User: What is the target?

Expert: It is a head vertex assembly chaperone from an unclassified Ishigurovirus, or possibly one domain of it. The site spans helices, strands and a loop, mixing charged and hydrophobic side chains.

User: The target sequence is: MNAAELVKQIDINQKEREKDLPTLSKTLYDQIVKEMLDMEVTSHMVESRDVDNFLFDVGPEVTIGRWDFIRQYLIPEFKKNGFDAKCVYESIEITVNKQLEVMFKWNTN

The starting antibody Fv is: VH: EVQLVESGGGLVQPGGSLRLSCAASGFDLRYLRLHWVRQAPGKGLEWVASINTYYGSTYYADSVKGRFTISADTSKNTAYLQMNSLRAEDTAVYYCARLASSPDLYYWGQGTLVTVSS VL: DIQMTQSPSSLSASVGDRVTITCRASQSIRRYLAWYQQKPGKAPKLLIYSASSLASGVPSRFSGSRSGTDFTLTISSLQPEDFATYYCQQDYSYPYTFGQGTKVEIK

Modelled complex:
Amino acid sequence: MNAAELVKQIDINQKEREKDLPTLSKTLYDQIVKEMLDMEVTSHMVESRDVDNFLFDVGPEVTIGRWDFIRQYLIPEFKKNGFDAKCVYESIEITVNKQLEVMFKWNTN
Amino acid sequence: EVQLVESGGGLVQPGGSLRLSCAASGFDLRYLRLHWVRQAPGKGLEWVASINTYYGSTYYADSVKGRFTISADTSKNTAYLQMNSLRAEDTAVYYCARLASSPDLYYWGQGTLVTVSS
Amino acid sequence: DIQMTQSPSSLSASVGDRVTITCRASQSIRRYLAWYQQKPGKAPKLLIYSASSLASGVPSRFSGSRSGTDFTLTISSLQPEDFATYYCQQDYSYPYTFGQGTKVEIK
């Protein structure tokens, strides 16, 4: 393998990992929701460094930065699943959507 | 301008008490972890205590557990370290800090000296 | 508790030298390892977080790496302002712990 072939293969590998980003987002989403269930909370604060550790642990060197992953993949994953999610300083605050919370209280009466 | 400013250090006798303050400006303590780290003269860094203000959780080094209490008053944007039953080995510069858990918003104060001597 | 064993305790180097400092964790800390620089009379300054990520405003001559529980800080070409004491710190689990420090001195 010559140098040009090496650079080309590195680029191909990086782009292939980017195709997996929605799957990684779903995996991290499931882990965080499990944390919320285990703690029995409807509001949770996830530190951005934990997202860094997740991204580094599950694959080879990832080219996306933690904040781009959070904004483009992770926050949308939470929002489509009935949570409010927003960046707060260097963390993500995740809360059960208020509309769902009101419906639950009515139904448990 | 983001700042952490420690105060309340001084000379105290063994068995005495001091309360250190850490006044934060330029950011809100409600959403952040905050730490106290100390450094004895000519020695290395030692983590002392932490508070997670979102959960209210507190954590202590074994060397200070039961004697020191970390707290925060978010209405004053100020954290505290209450130090009781002080010992000579507690002599150090005490820093209020945001550590690597907040890498884009990390800050250390300039420190406040606590001297425990008879 | 997780102990952080830092080596060497001191080293002498010349401007332009490549400097390597190592830190070993007594058990897995994943990538929850930071490197700090401290100059006399000053508070520590964050250099590296998450084992290999460069903190904002830190020169690119600083880099960090991990192999299992062994962590390395490298200064690719030592500058006059880099003569300081360096500390590793784990923030994986409480109690957080620091290495003993490495003093980098002028040869």

How are replacements judged?

Expert: Structures and outcomes alike come from computation, not measurement. Each round is compared with the template, the best design so far. Numbering is sequential along each chain, and residues without a chain label are the target's.

User: Light-chain D91 forms a salt bridge and a backbone hydrogen bond with target R49. Does D91E improve affinity?

Expert: No, predicted affinity drops, and no reliable pose emerges. Glutamate keeps the charge, so its extra length probably fits poorly.

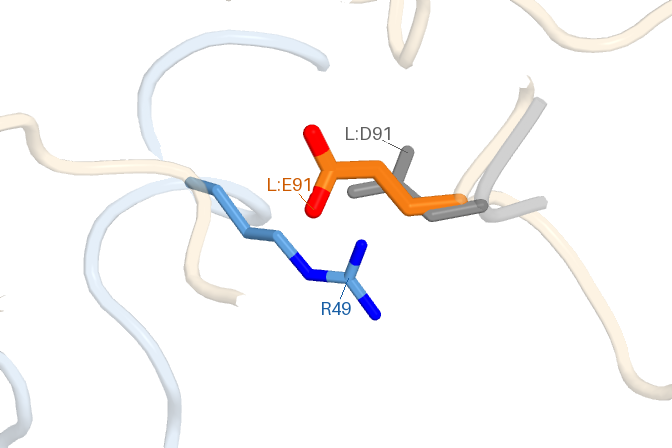
Light-chain D91E is overlaid on the template pose near R49, with the old side chain gray, the new orange and the target blue. In every panel, a dashed line is a polar contact in that particular model; some don't hold up in repeat predictions, and the text doesn't count them.

User: Heavy-chain N52 has no consistent contact. Is N52F tolerated without loss of affinity?

Expert: Yes, and predicted affinity even improves, making this the template. Phenylalanine rests against M45, probably burying hydrophobic surface that asparagine leaves exposed.

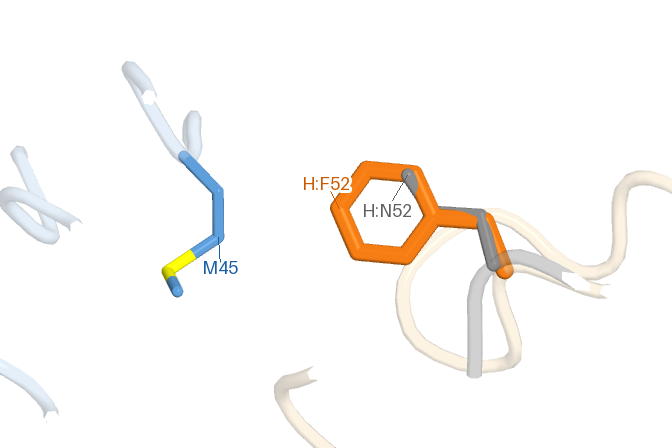
Heavy-chain N52F is shown with M45.

User: Heavy-chain Y55 contacts M39 and hydrogen-bonds to H44 and the M45 backbone, while light-chain Y49 grazes R66. Do heavy-chain Y55S and light-chain Y49F make the association less stable?

Expert: Yes, far less stable in the prediction, with no dependable pose. Serine may be too short to reach those partners, though neither replacement is tested alone.

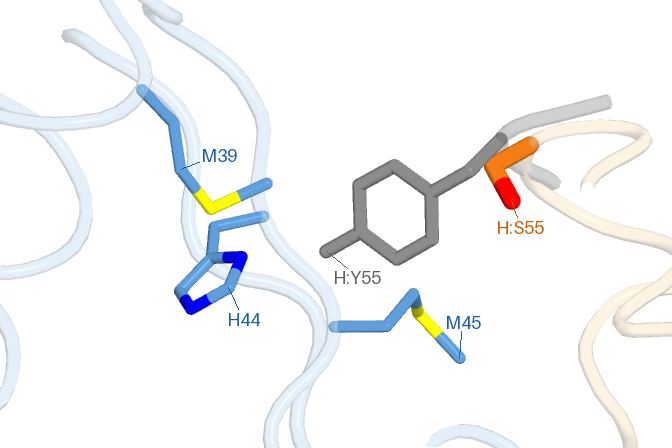
Heavy-chain Y55S is overlaid on the template pose near M39, H44 and M45.

User: Heavy-chain P103 has no regular partner. Would P103Y help or hurt the interaction?

Expert: Neither, really, as modelled. Tyrosine only brushes R66 and W67, apparently too lightly to matter, so proline stays.

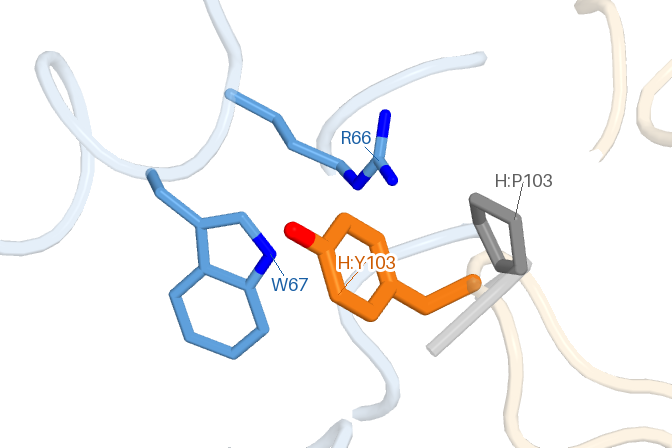
Heavy-chain P103Y is shown with R66 and W67.

User: Heavy-chain L32 contacts Y89, heavy-chain S102 contacts E90, and that proline remains unengaged. Do heavy-chain L32V, S102D and P103F improve affinity?

Expert: Yes, predicted affinity improves, and all three enter the template. Valine keeps the Y89 contact, aspartate forms salt bridges with R49 and R66, and phenylalanine lies against R66, W67 and E90. Charge pairing and aromatic packing plausibly contribute, but their shares are unknown.

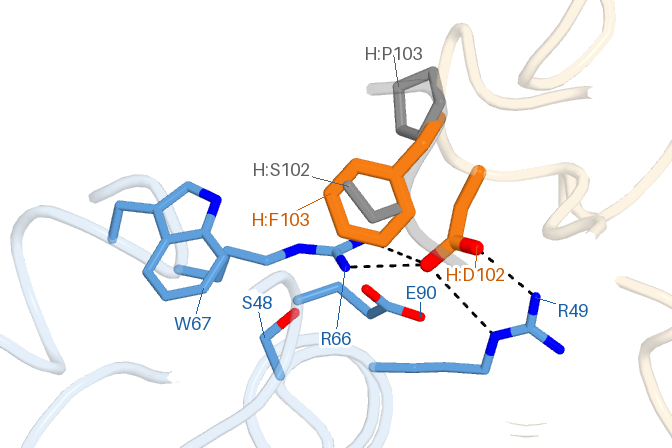
Heavy-chain P103F and S102D are shown with R49, R66, W67 and E90.

User: Heavy-chain D102 now pairs with R49 and R66. Is D102Y tolerated?

Expert: No, predicted affinity is lost. Tyrosine touches S48 and both arginines and hydrogen-bonds to the R49 backbone, but this seemingly cannot replace the negative charge.

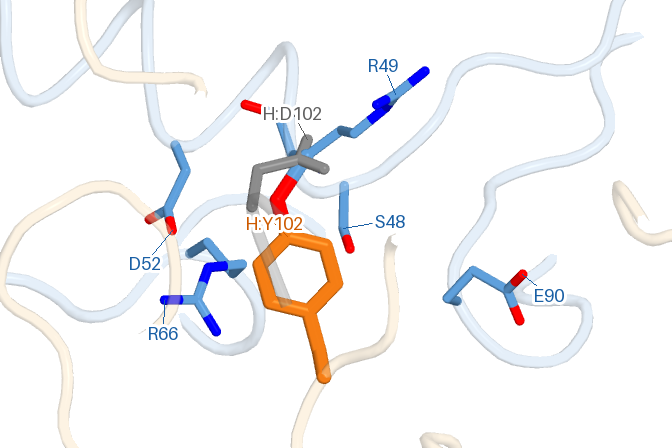
Heavy-chain D102Y is shown near S48, R49 and R66, with the template overlaid on the new pose.

User: Light-chain R30 hydrogen-bonds to N53 and leans on F56. Does R30M destabilize the association?

Expert: Yes, the modelled association is less stable. Methionine touches only N53, without the hydrogen bond, and heavy-chain D102 trades its R49 salt bridge for hydrogen bonds to S48 and W67. Arginine's polar tip may help seat the wider interface.

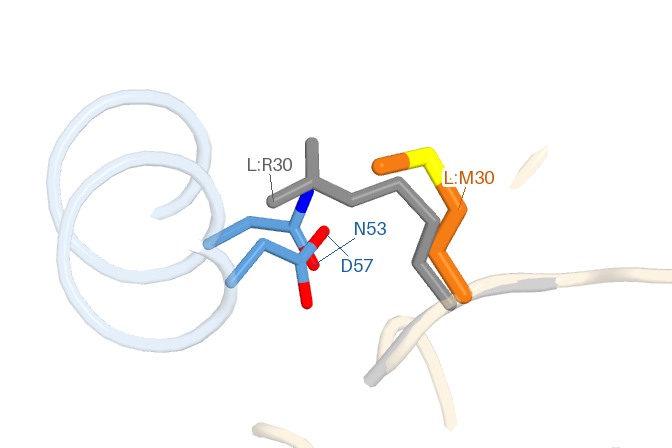
Light-chain R30M is shown near N53 and D57, with the template overlaid on the new pose.

User: Heavy-chain R33 forms a salt bridge with E47. Would R33K help or hurt?

Expert: Neither, by the prediction. Lysine preserves the bridge, suggesting that either positive side chain serves. The template keeps arginine.

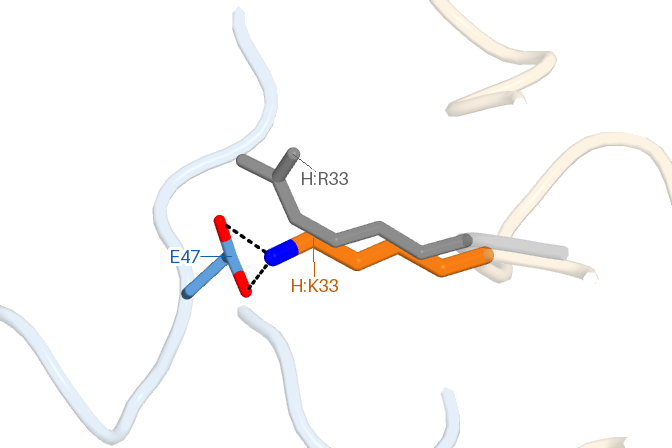
Heavy-chain R33K is shown with E47.

User: Heavy-chain Y31 contacts M45, V88 and Y89, heavy-chain V32 contacts Y89, and light-chain R30 meets N53 and F56. Do heavy-chain Y31F and V32N with light-chain R30D improve affinity?

Expert: No, predicted affinity drops sharply, leaving no trustworthy pose. Asparagine may suit the Y89 ring poorly, and aspartate may repel D52 or D57, but the effects cannot be separated.

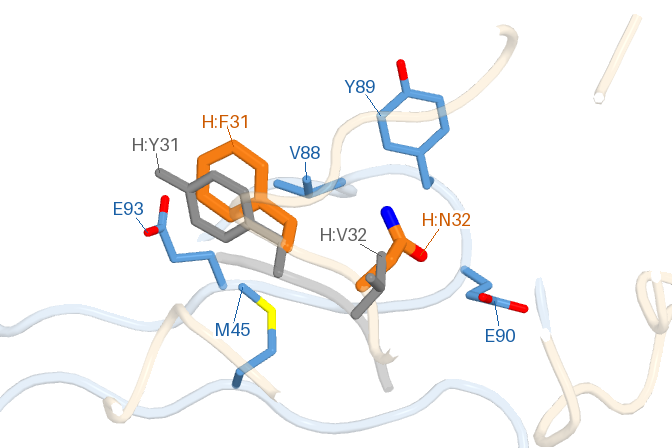
Heavy-chain Y31F and V32N are shown with M45, V88 and Y89.

User: Heavy-chain Y55 engages M39, H44 and M45, while heavy-chain L105 skims E90. Are heavy-chain Y55H and L105V tolerated?

Expert: Yes, and computed affinity even improves, so both join the template. Histidine keeps the hydrogen bonds to H44 and the M45 backbone, and packs against M45 instead of M39. Valine still skims E90. The smaller polar ring may fit better, though either replacement could be responsible.

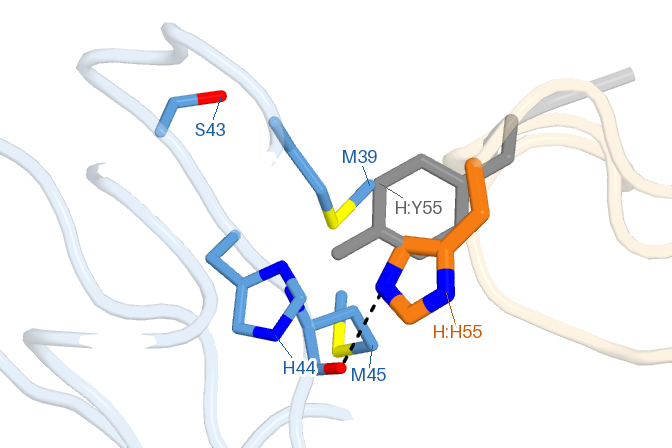
Heavy-chain Y55H is shown with M39, H44 and M45.

User: Heavy-chain S57 lacks a steady partner, heavy-chain D102 bridges R49 and R66, and light-chain R30 now engages D52, N53 and F56. Do heavy-chain S57T and D102Y with light-chain R30Y weaken the association?

Expert: Yes, it is predicted to be far less stable. The heavy-chain tyrosine touches R49 and D52, while the other new residues make no lasting contact. Losing salt bridges from both chains is the likely cost.

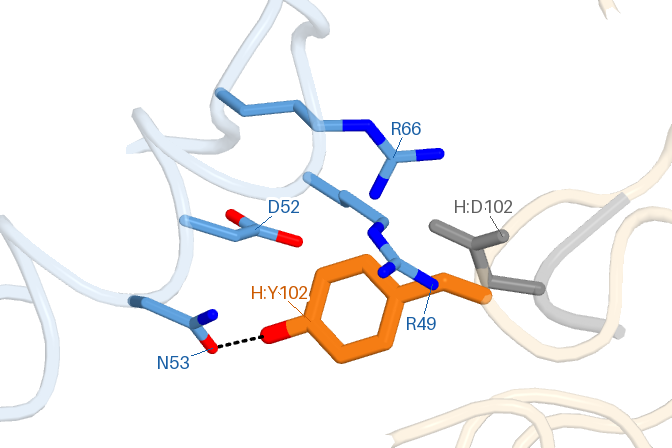
Heavy-chain D102Y is shown with R49, D52 and R66.

User: Heavy-chain L29 has no consistent contact, heavy-chain A100 grazes R49, and heavy-chain F103 meets R66, W67 and E90. Would heavy-chain L29I, A100S and F103Y help or hurt?

Expert: Neither, as computed, so the template stands. Isoleucine stays unengaged, serine hydrogen-bonds to R49, and tyrosine to S48, R66 and W67. These bonds may merely repay the cost of stripping water from the hydroxyls.

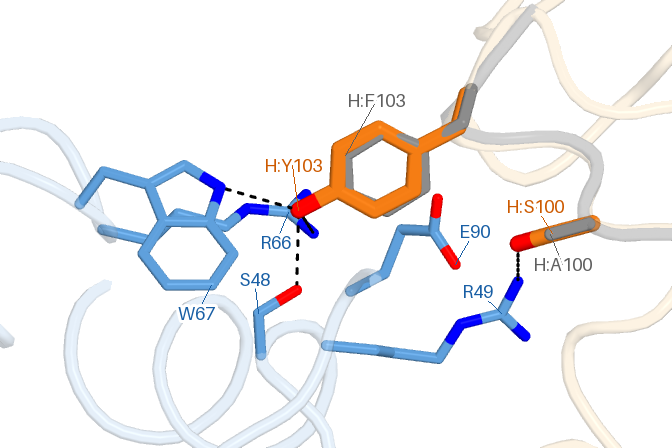
Heavy-chain F103Y and A100S are shown with S48, R49, R66 and W67.

User: Heavy-chain Y54 hydrogen-bonds to S43 and E93, heavy-chain F103 packs as before, and light-chain Y32 contacts R49 and N53 and hydrogen-bonds to D52. Do heavy-chain Y54F and F103Y with light-chain Y32T improve affinity?

Expert: No, predicted affinity falls. Phenylalanine keeps the packing without the hydrogen bonds, the new tyrosine meets W67 and E90, and threonine scarcely reaches N53. Heavy-chain D102 also loses its R49 bridge. Removing the two original tyrosines plausibly matters, though neither change is isolated.

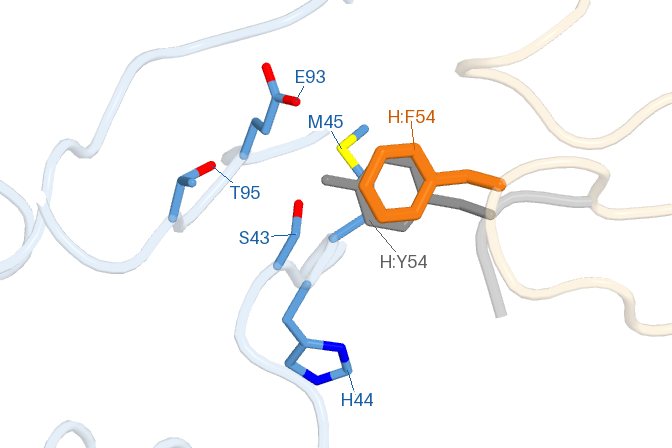
Heavy-chain Y54F is shown with S43, H44, M45 and E93.

User: Heavy-chain A100 only brushes R49. Is A100S tolerated by itself?

Expert: Yes, with predicted affinity unchanged, and alanine stays. Serine hydrogen-bonds to R49, perhaps just replacing an equally good bond to water.

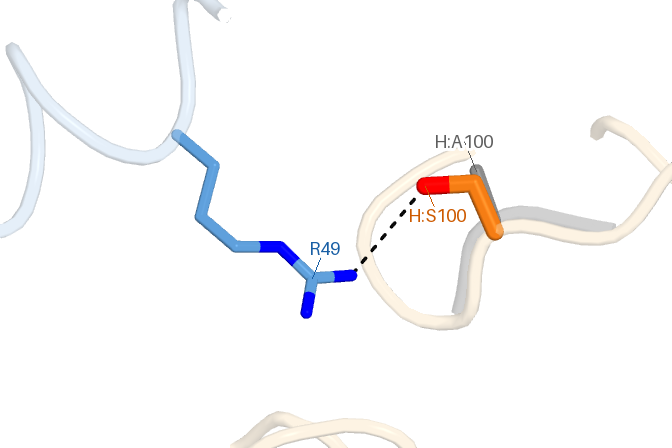
Heavy-chain A100S is shown with R49.

User: Heavy-chain R33 pairs with E47, heavy-chain Y54 bonds to S43 and E93, and light-chain Y92 skims R49 and N53. Do heavy-chain R33I and Y54H with light-chain Y92H make the association less stable?

Expert: Yes, much less stable as modelled, and the pose is uncertain. Isoleucine cannot pair with E47, which may explain part of the combined loss.

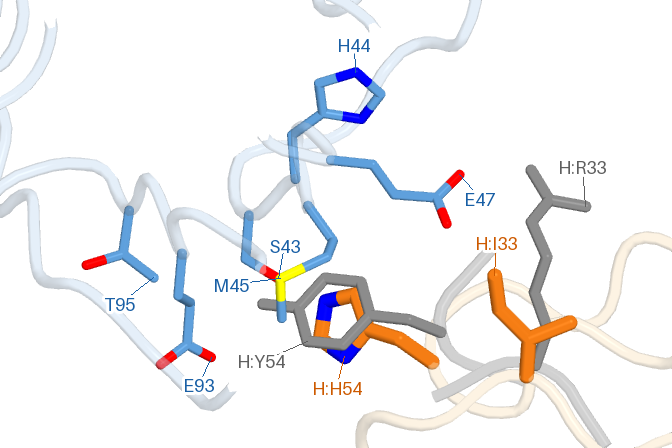
Heavy-chain Y54H and R33I are overlaid on the template pose near S43, E47 and E93.

User: Besides its hydrogen bonds, heavy-chain Y54 rests on H44 and M45. Heavy-chain S101 grazes R49, and heavy-chain F103 contacts R66, W67 and E90. Would heavy-chain Y54R, S101F and F103L help or hurt?

Expert: They hurt predicted binding greatly. Arginine bonds to S43 and forms a salt bridge with E93 but leaves H44. The new phenylalanine finds no steady partner, and leucine retains only E90. Lost aromatic packing may outweigh the added bridge.

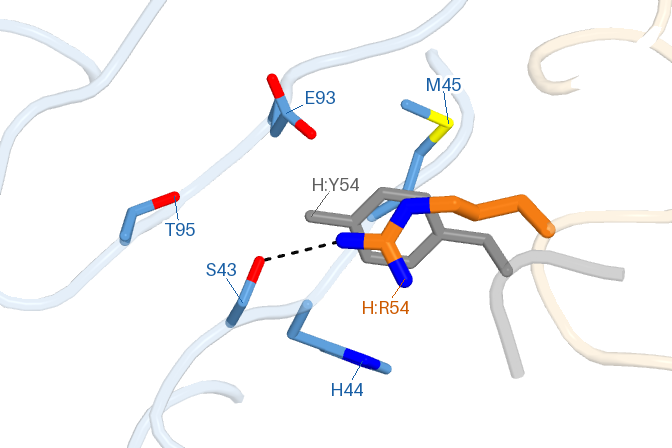
Heavy-chain Y54R is shown with S43, H44, M45 and E93.

User: Heavy-chain Y31 sits against M45, V88 and Y89, while light-chain Y92 brushes R49 and N53. Do heavy-chain Y31D and light-chain Y92V improve affinity?

Expert: No, expected affinity falls steeply, with no reliable pose. A charge facing that hydrophobic patch is a likely cause, although the light-chain replacement may contribute.

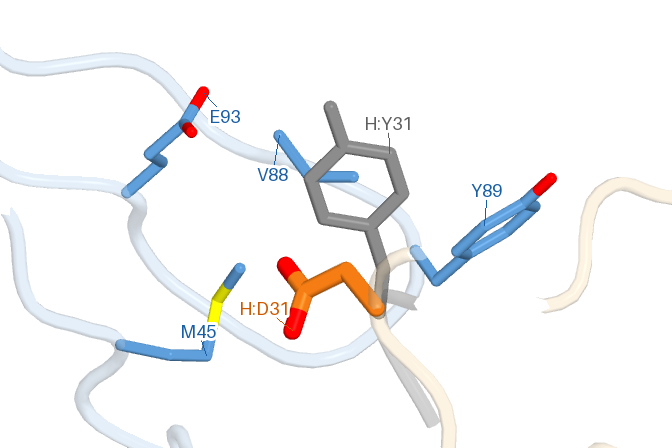
Heavy-chain Y31D is overlaid on the template pose near M45, V88 and Y89.

User: Heavy-chain R33 bridges to E47, heavy-chain A100 skims R49, and heavy-chain F103 meets R66, W67 and E90. Are heavy-chain R33N, A100V and F103L tolerated?

Expert: No, predicted affinity declines. Asparagine hydrogen-bonds to E47, valine touches E90, and leucine keeps only R66. Valine's contact apparently cannot offset the missing salt bridge and ring.

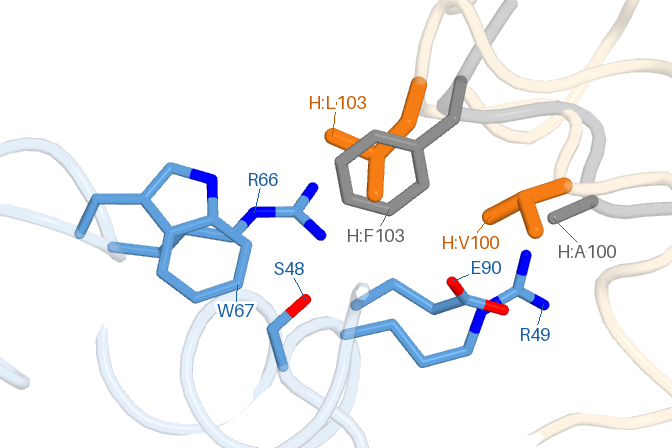
Heavy-chain F103L and A100V are shown with R49, R66, W67 and E90.

User: Which design comes out best?

Expert: The template carrying heavy-chain L32V, N52F, Y55H, S102D, P103F and L105V is predicted to bind far better than the start, with a confidently modelled interface.

Its sequence is: VH: EVQLVESGGGLVQPGGSLRLSCAASGFDLRYVRLHWVRQAPGKGLEWVASIFTYHGSTYYADSVKGRFTISADTSKNTAYLQMNSLRAEDTAVYYCARLASDFDVYYWGQGTLVTVSS VL: DIQMTQSPSSLSASVGDRVTITCRASQSIRRYLAWYQQKPGKAPKLLIYSASSLASGVPSRFSGSRSGTDFTLTISSLQPEDFATYYCQQDYSYPYTFGQGTKVEIK

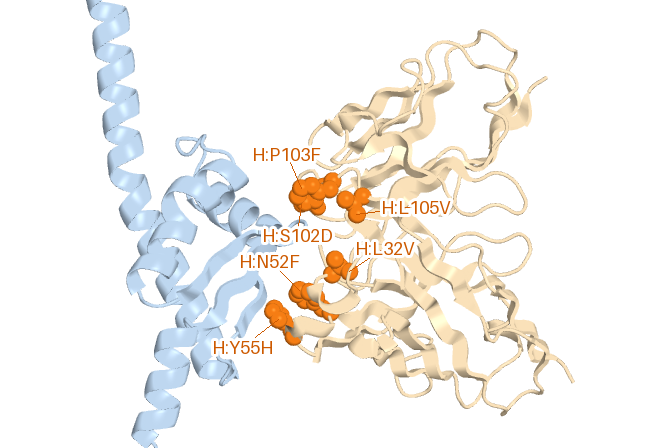
The whole final complex shows the target pale blue, the binder pale orange and side chains differing from the start as orange spheres.

User: What does this target want from a binder?

Expert: The predictions favor aromatic cover over M45, V88 and Y89, supplied by heavy-chain F27, Y31 and F52, with the last giving the only gain traced to a single replacement. Hydrogen-bonding rings at heavy-chain 54 and 55 suit S43, H44 and E93, and a ring at heavy-chain 103 suits R66 and W67, though that evidence comes from combined replacements.

They also favor matched charges: aspartate at heavy-chain 102 for R49 and R66, aspartate at light-chain 91 for R49, arginine or lysine at heavy-chain 33 for E47, and arginine at light-chain 30 beside light-chain Y32 for D52 and N53. They argue against removing those charges, lengthening light-chain D91, swapping contacting rings for small or charged side chains, or expecting extra hydrogen bonds alone to strengthen binding.